Substitutions in a minibinder against a RelE/ParE family toxin

The target was a type II toxin-antitoxin system RelE/ParE family toxin from Sulfobacillus, or possibly one domain of it.

Target sequence: MSRIRFARRALQDLWDYDRWRGHPNQGWDPVAFLLRQTISVYLERFPTYDELPFRALTIWDEPHGRLLDIELKRVLIAFRGKRFRVYVGPGVDPAELLVWRIRHPRQRPIEE

Starting binder, the first template: MTDEEKVRFAARQLRRYKDILRDFIERSEDEEKRNLAENLVDDVDFALEFLRERVAGDPAAQRMYRRAARWIERRMRRVLA

Co-folded model of the target and the binder:
Amino acid sequence: MSRIRFARRALQDLWDYDRWRGHPNQGWDPVAFLLRQTISVYLERFPTYDELPFRALTIWDEPHGRLLDIELKRVLIAFRGKRFRVYVGPGVDPAELLVWRIRHPRQRPIEE
Amino acid sequence: MTDEEKVRFAARQLRRYKDILRDFIERSEDEEKRNLAENLVDDVDFALEFLRERVAGDPAAQRMYRRAARWIERRMRRVLA
């Protein structure tokens, strides 16, 4: 089992999704939490980054208007009938995975 | 209990779970269980931040907390068993 860490931007992506889905009705599910949990439970099964069975891709760093220095694996994770694009890199050691971005299927692709 | 008191109570429960998990991480020799417990510590921290964000101006948010806290408690029991 690996340790799963979320970059600040990935946490912001979760919060942005929760706000986008926000509804004034009482009884809203904690969607940011549930999506995060779905991602963590899926990824922790892979002991290391190399064992993720996905091709590494070049990713656009929107805020800086350039490509990232590191390639990321795009993992497709089902949540409530949608396939979220989850961008994962190696962590500080082989047993750690770092989630960089979480993109809803309606958001523009960030891979090249 | 008022909604505000329920929110504070649930936040205290989540902080207690974090303390239990951190003690386990320090004492356990099982690397896989330590990794899962570390993930749960991060889950608690996220839940606390999420609840602060959602609770502002939404009196129904205590129900959301209870869901997150029960999910974490259930997972914690399995990891610590």

All structures and effects on binding described here came from computation, and none was measured in an experiment.

The first mutant changed E to D at position 38, R to W at 63 and R to Q at 75, and its hold on the target was predicted to weaken. Binder E38 had formed salt bridges with target R3 and R5, and binder R75 with target E44, while binder R63 had no steady partner. Aspartate shortened the reach and glutamine removed a charge, but the mutant could not be placed reliably, so its contacts were unknown.

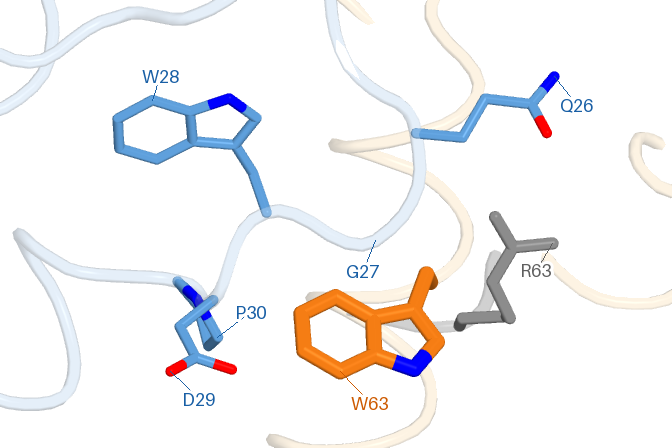
R to W at position 63, overlaid on the template's pose near target W28, D29 and P30, with the old side chain gray, the new one orange and target residues blue. The close-ups each come from a single predicted structure, whose polar contacts are dashed; the text follows the consensus of the predictions, so the two can differ.

The binder was next modified by M to G at position 64, R to E at 67 and W to E at 71, and its computed affinity fell. In helix 3, M64 had rested on the target's W28 to P30 loop, R67 had paired with target D29, and W71 had covered target F33 and Q37. No dependable complex emerged. Losing two large hydrophobic side chains was one plausible cause.

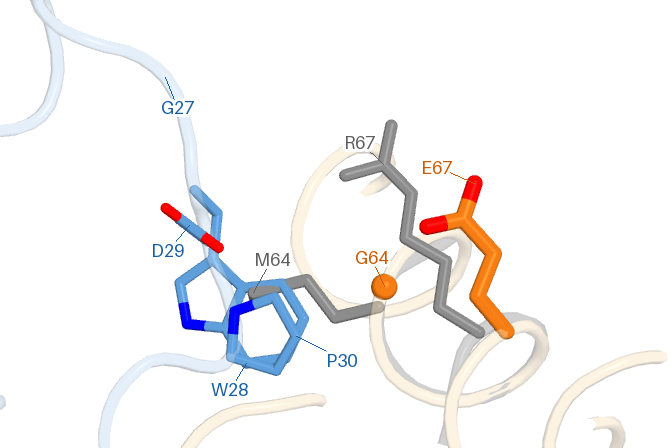
M to G at position 64 and R to E at 67, with target G27 to P30.

According to the prediction, the mutant with N to E at position 35, E to I at 53 and R to T at 67 bound far worse than the template. Binder N35 had hydrogen-bonded to target R3 and the backbone of target M1. Those bonds and the bridge to target D29 were at stake, but the uncertain binding mode left the cause open.

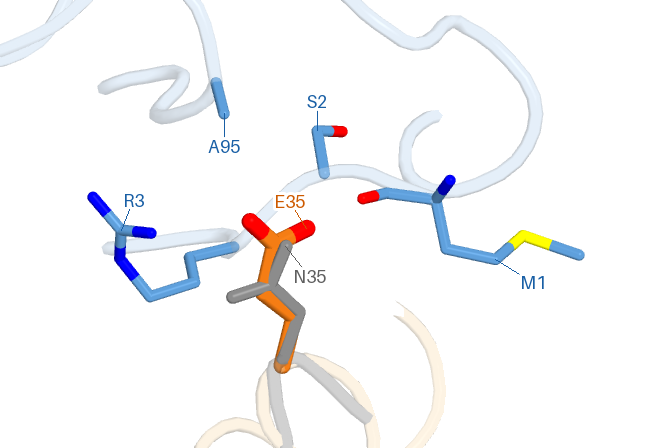
N to E at position 35, overlaid on the template's pose near target M1, S2 and R3.

When M to A at position 64 was applied alone, binding was expected to weaken. Alanine still touched target W28 and P30 but no longer D29. The short side chain probably covered this loop less well, even though binder F50 gained contact with target W28.

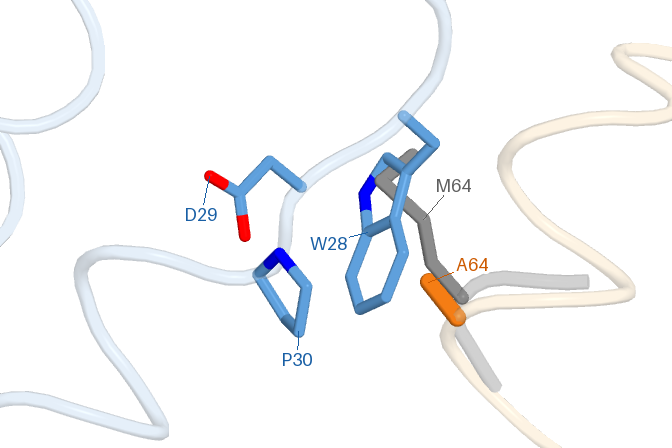
M to A at position 64, with target W28, D29 and P30.

The template then received L to V at position 36, A to V at 60 and A to L at 68, and modelled affinity fell sharply. Binder L36 had lain against target M1 and E44, and binder A68 against target F33. Leucine may have crowded that aromatic ring, although no trustworthy structure was available to show it.

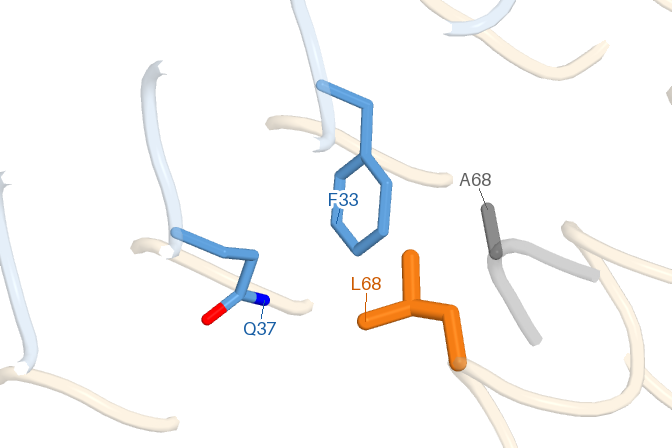
A to L at position 68, with target F33 and Q37.

The mutant with E to S at position 32, E to S at 38 and R to E at 67 was predicted to bind better than the template. Binder E32 had only grazed target M1, whereas serine settled against it and hydrogen-bonded to its backbone. Position 38 gave up its bridges to target R3 and R5, and binder R63 replaced R67 as the partner of target D29. A small polar residue apparently suited the target's N-terminus, but credit could not be divided. All three substitutions were carried forward.

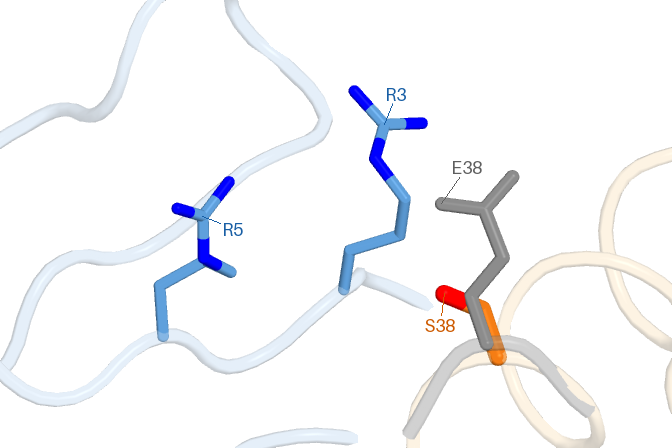
E to S at position 38, with target R3 and R5.

With S to Y at position 38, D to P at 43 and F to I at 50, binding was expected to weaken greatly. Binder D43 had paired with target R36, and binder F50 had nestled against target W15, P30 and A32. The mutant's placement was unresolved. Proline, lacking both the charge and a backbone NH, could have removed the bridge and distorted helix 2.

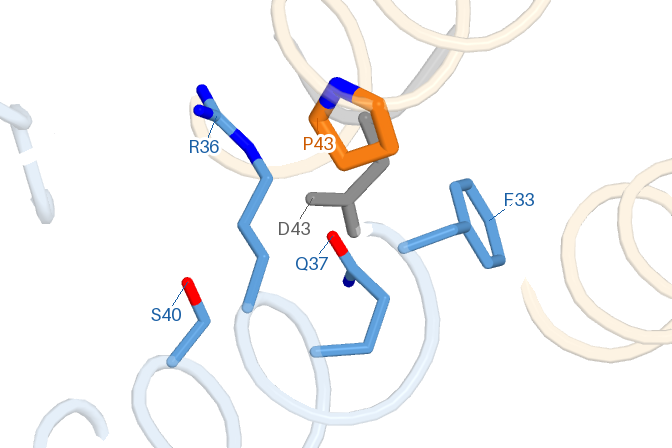
D to P at position 43, with target F33, R36, Q37 and S40.

The next substitution was A to R at position 60, and computed affinity held about steady. Arginine reached target W28, where alanine had made no lasting contact, but binder R63 lost its bridge to target D29. Gain and loss may have cancelled, and the template stayed as it was.

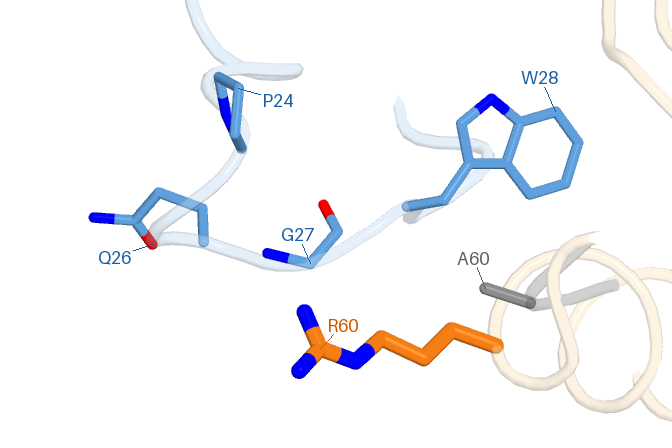
A to R at position 60 near target P24 and W28, with the old binder overlaid on the new pose.

In the prediction, the mutant with F to Q at position 46 bound far worse than the template. The phenyl ring had sat among target L11, L14, W15, A32, F33 and R36, of which glutamine kept only R36. The bridge from binder R63 to target D29 also disappeared. This single substitution suggested that the mostly nonpolar pocket needed a large hydrophobic occupant.

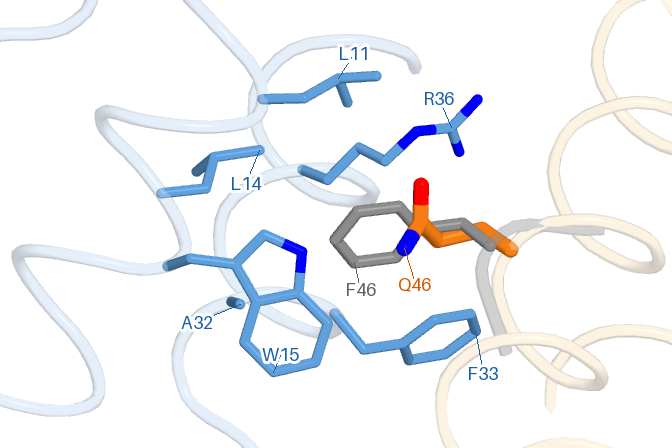
F to Q at position 46, with target L11, L14, W15, A32, F33 and R36.

When E to R at position 53, D to H at 58 and M to V at 64 were applied, modelled binding remained much the same. Binder R53 lay against target W15, V64 added target W28 to its P30 contact, and H58 stayed marginal. Binder N39 and D42 took over polar contact with target R3 from binder N35, while the bridge to target D29 was lost. These exchanges seemed to balance, and the substitutions were not kept.

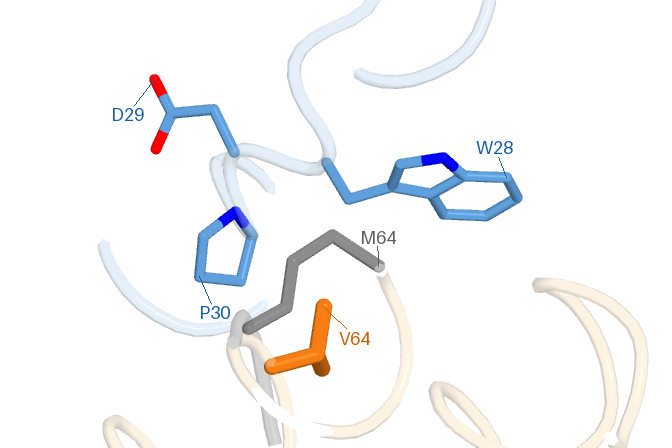
M to V at position 64, with target W28, D29 and P30.

The binder was then altered by V to A at position 7, A to G at 47 and A to R at 60, and its predicted affinity rose. Position 7 made no steady contact, G47 eased away from target F33, and R60 only brushed target P24 and W28. Elsewhere, binder N39 and D42 gained polar contacts with target R3, and binder D43 packed against target R36, while binder N35 lost its bond to target R3 and the bridges to target D29 and E44 went. These contacts did not clearly explain the gain, though R60 alone had been neutral. This mutant became the template.

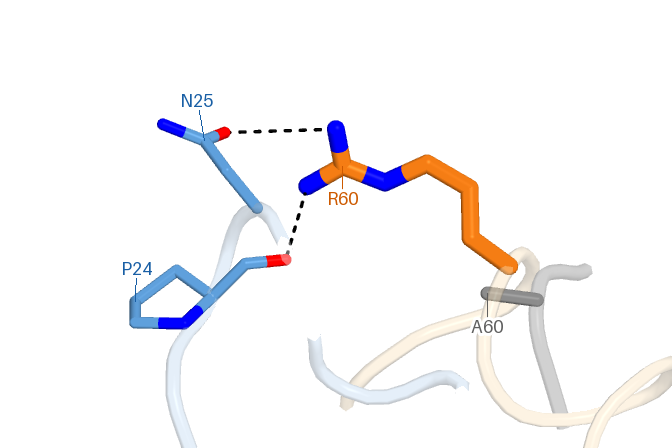
A to R at position 60, with target P24 and N25.

As computed, the mutant with E to R at position 53 bound far worse than this template. Both side chains leaned on target W15, so the local contact explained little. Binder D43, however, lost its packing against target R36 and its hydrogen bond to target S40, and binder A68 left target L34. Those shifts may have outweighed a restored bridge from binder R75 to target E44. The same substitution had earlier been part of a neutral mutant, so context appeared to matter.

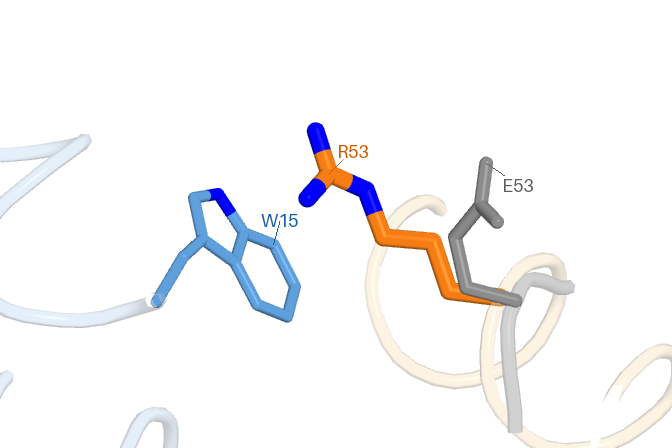
E to R at position 53, with target W15.

Once L to K at position 36, D to W at 43 and R to W at 75 were introduced, binding was expected to weaken severely. Binder D43 had bonded to target R36 and S40, and binder R75 to target Q37. Bulky tryptophans were probably poor replacements, and lysine put a charge where leucine had met target M1, but no reliable arrangement was found.

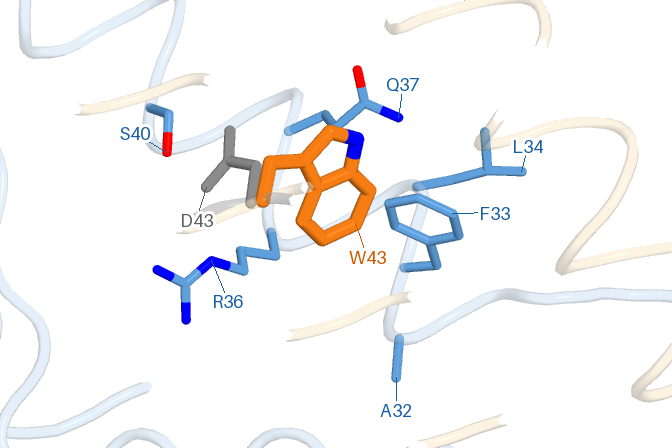
D to W at position 43, overlaid on the template's pose near target F33, R36, Q37 and S40.

The template was next modified by A to G at position 68, and modelled affinity rose. Glycine gave up alanine's contacts with target F33 and L34 but kept the backbone hydrogen bond to target Q37. Binder D43, F50 and R54 gained packing against target Q37, F33 and P30 respectively, although contacts with target D18 were lost. Removing the methyl group may have let both helices settle more favorably around target F33. G68 was carried forward.

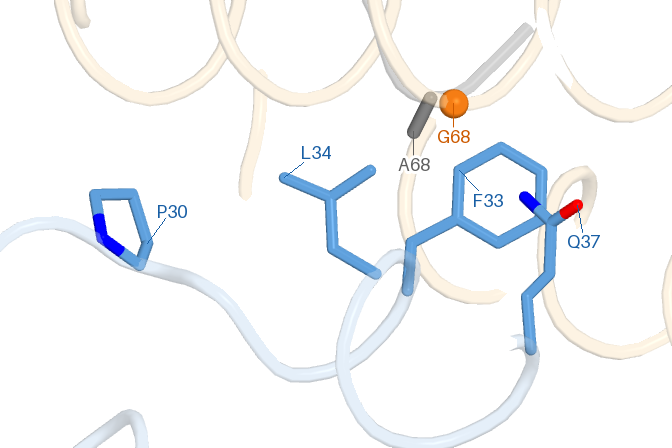
A to G at position 68, with target P30, F33, L34 and Q37.

The mutant with F to E at position 50, R to D at 60 and G to A at 68 was predicted to bind far worse than the template. Binder E50 hydrogen-bonded to the backbone of target F33, but brought a negative charge onto a nonpolar patch close to target D18. Binder D60 kept the bond to the backbone of target W28. Charge repulsion and the return of alanine at 68 probably both contributed.

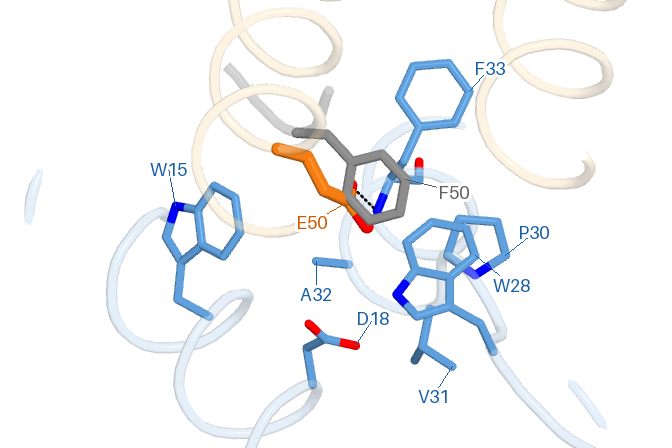
F to E at position 50, with target W15, D18, P30 and F33.

When L to A at position 36, F to Y at 46 and R to E at 75 were applied, binding was expected to become much weaker. Tyrosine's hydroxyl may have fitted poorly by target L11 and L14, alanine offered less surface to target M1, and glutamate reversed the charge beside target Q37 and V41. Without a credible complex, these remained conjectures.

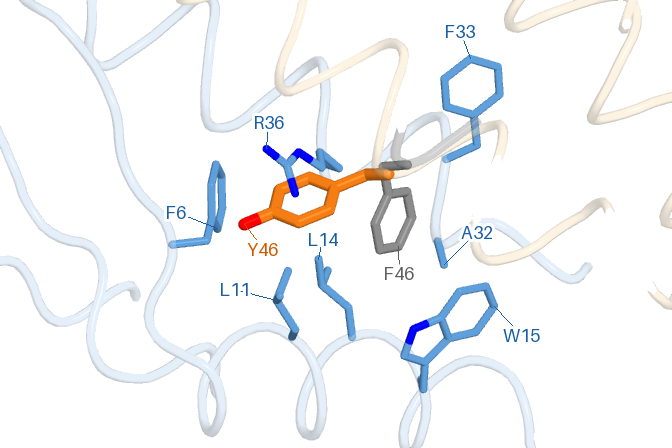
F to Y at position 46, overlaid on the template's pose near target L11, L14, W15 and F33.

The binder was also changed by N to D at position 39, D to Q at 43 and G to A at 68, and computed affinity dropped steeply. Binder N39 had hydrogen-bonded to target R3 and E44 and to the backbone of target S2 and I4. Aspartate lacked the amide donor and might have repelled target E44, while glutamine could not form a salt bridge with target R36. The binding mode was uncertain, and the effects could not be separated.

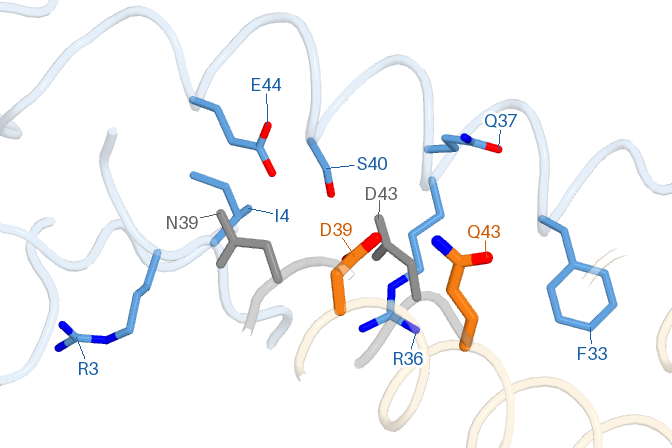
N to D at position 39 and D to Q at 43, with target R3, I4, R36, S40 and E44.

The best design overall was the template carrying A7, S32, S38, G47, R60, E67 and G68. It had a confidently modelled interface and was predicted to bind far better than the starting binder.

Final sequence: MTDEEKARFAARQLRRYKDILRDFIERSEDESKRNLASNLVDDVDFGLEFLRERVAGDPRAQRMYREGARWIERRMRRVLA

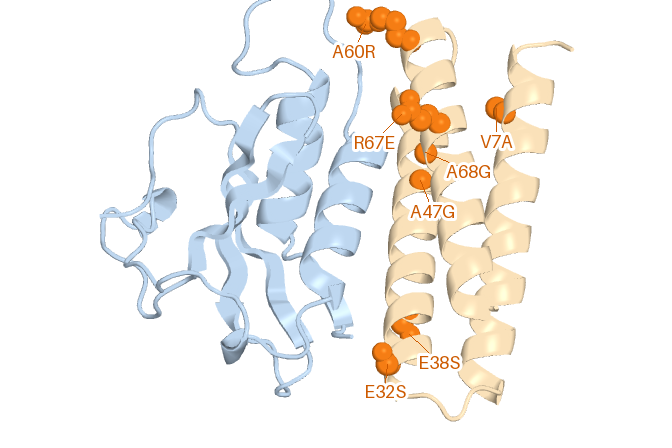
The final complex, with the target pale blue, the binder pale orange and side chains that differ from the start as orange spheres.

The predictions favored a hydrophobic center on binder helix 2, with F46 in the pocket around target L11, L14 and W15, and F50 against target W15, P30, A32 and F33. Beside it, the preferred designs kept an amide at 39 for the target's N-terminal backbone, an acid at 43 for target R36 and S40, and serine at 32 and leucine at 36 against target M1. Of these positions, only 46 was tested alone.

On helix 3, the predictions favored a nonpolar side chain larger than alanine at 64 for the loop around target P30, while binder W71, I72 and R75 covered the target helix from F33 to V41. Near target F33 they preferred very little bulk, with glycine at 68 and, less certainly, at 47. They disfavored glutamine at 46 and, in the later template, arginine at 53. On the weaker evidence of combined substitutions, they also disfavored acids at 39 or 50, proline or tryptophan at 43, and leucine at 68. Several peripheral salt bridges were lost as predicted binding improved, so fit at the center appeared to matter more.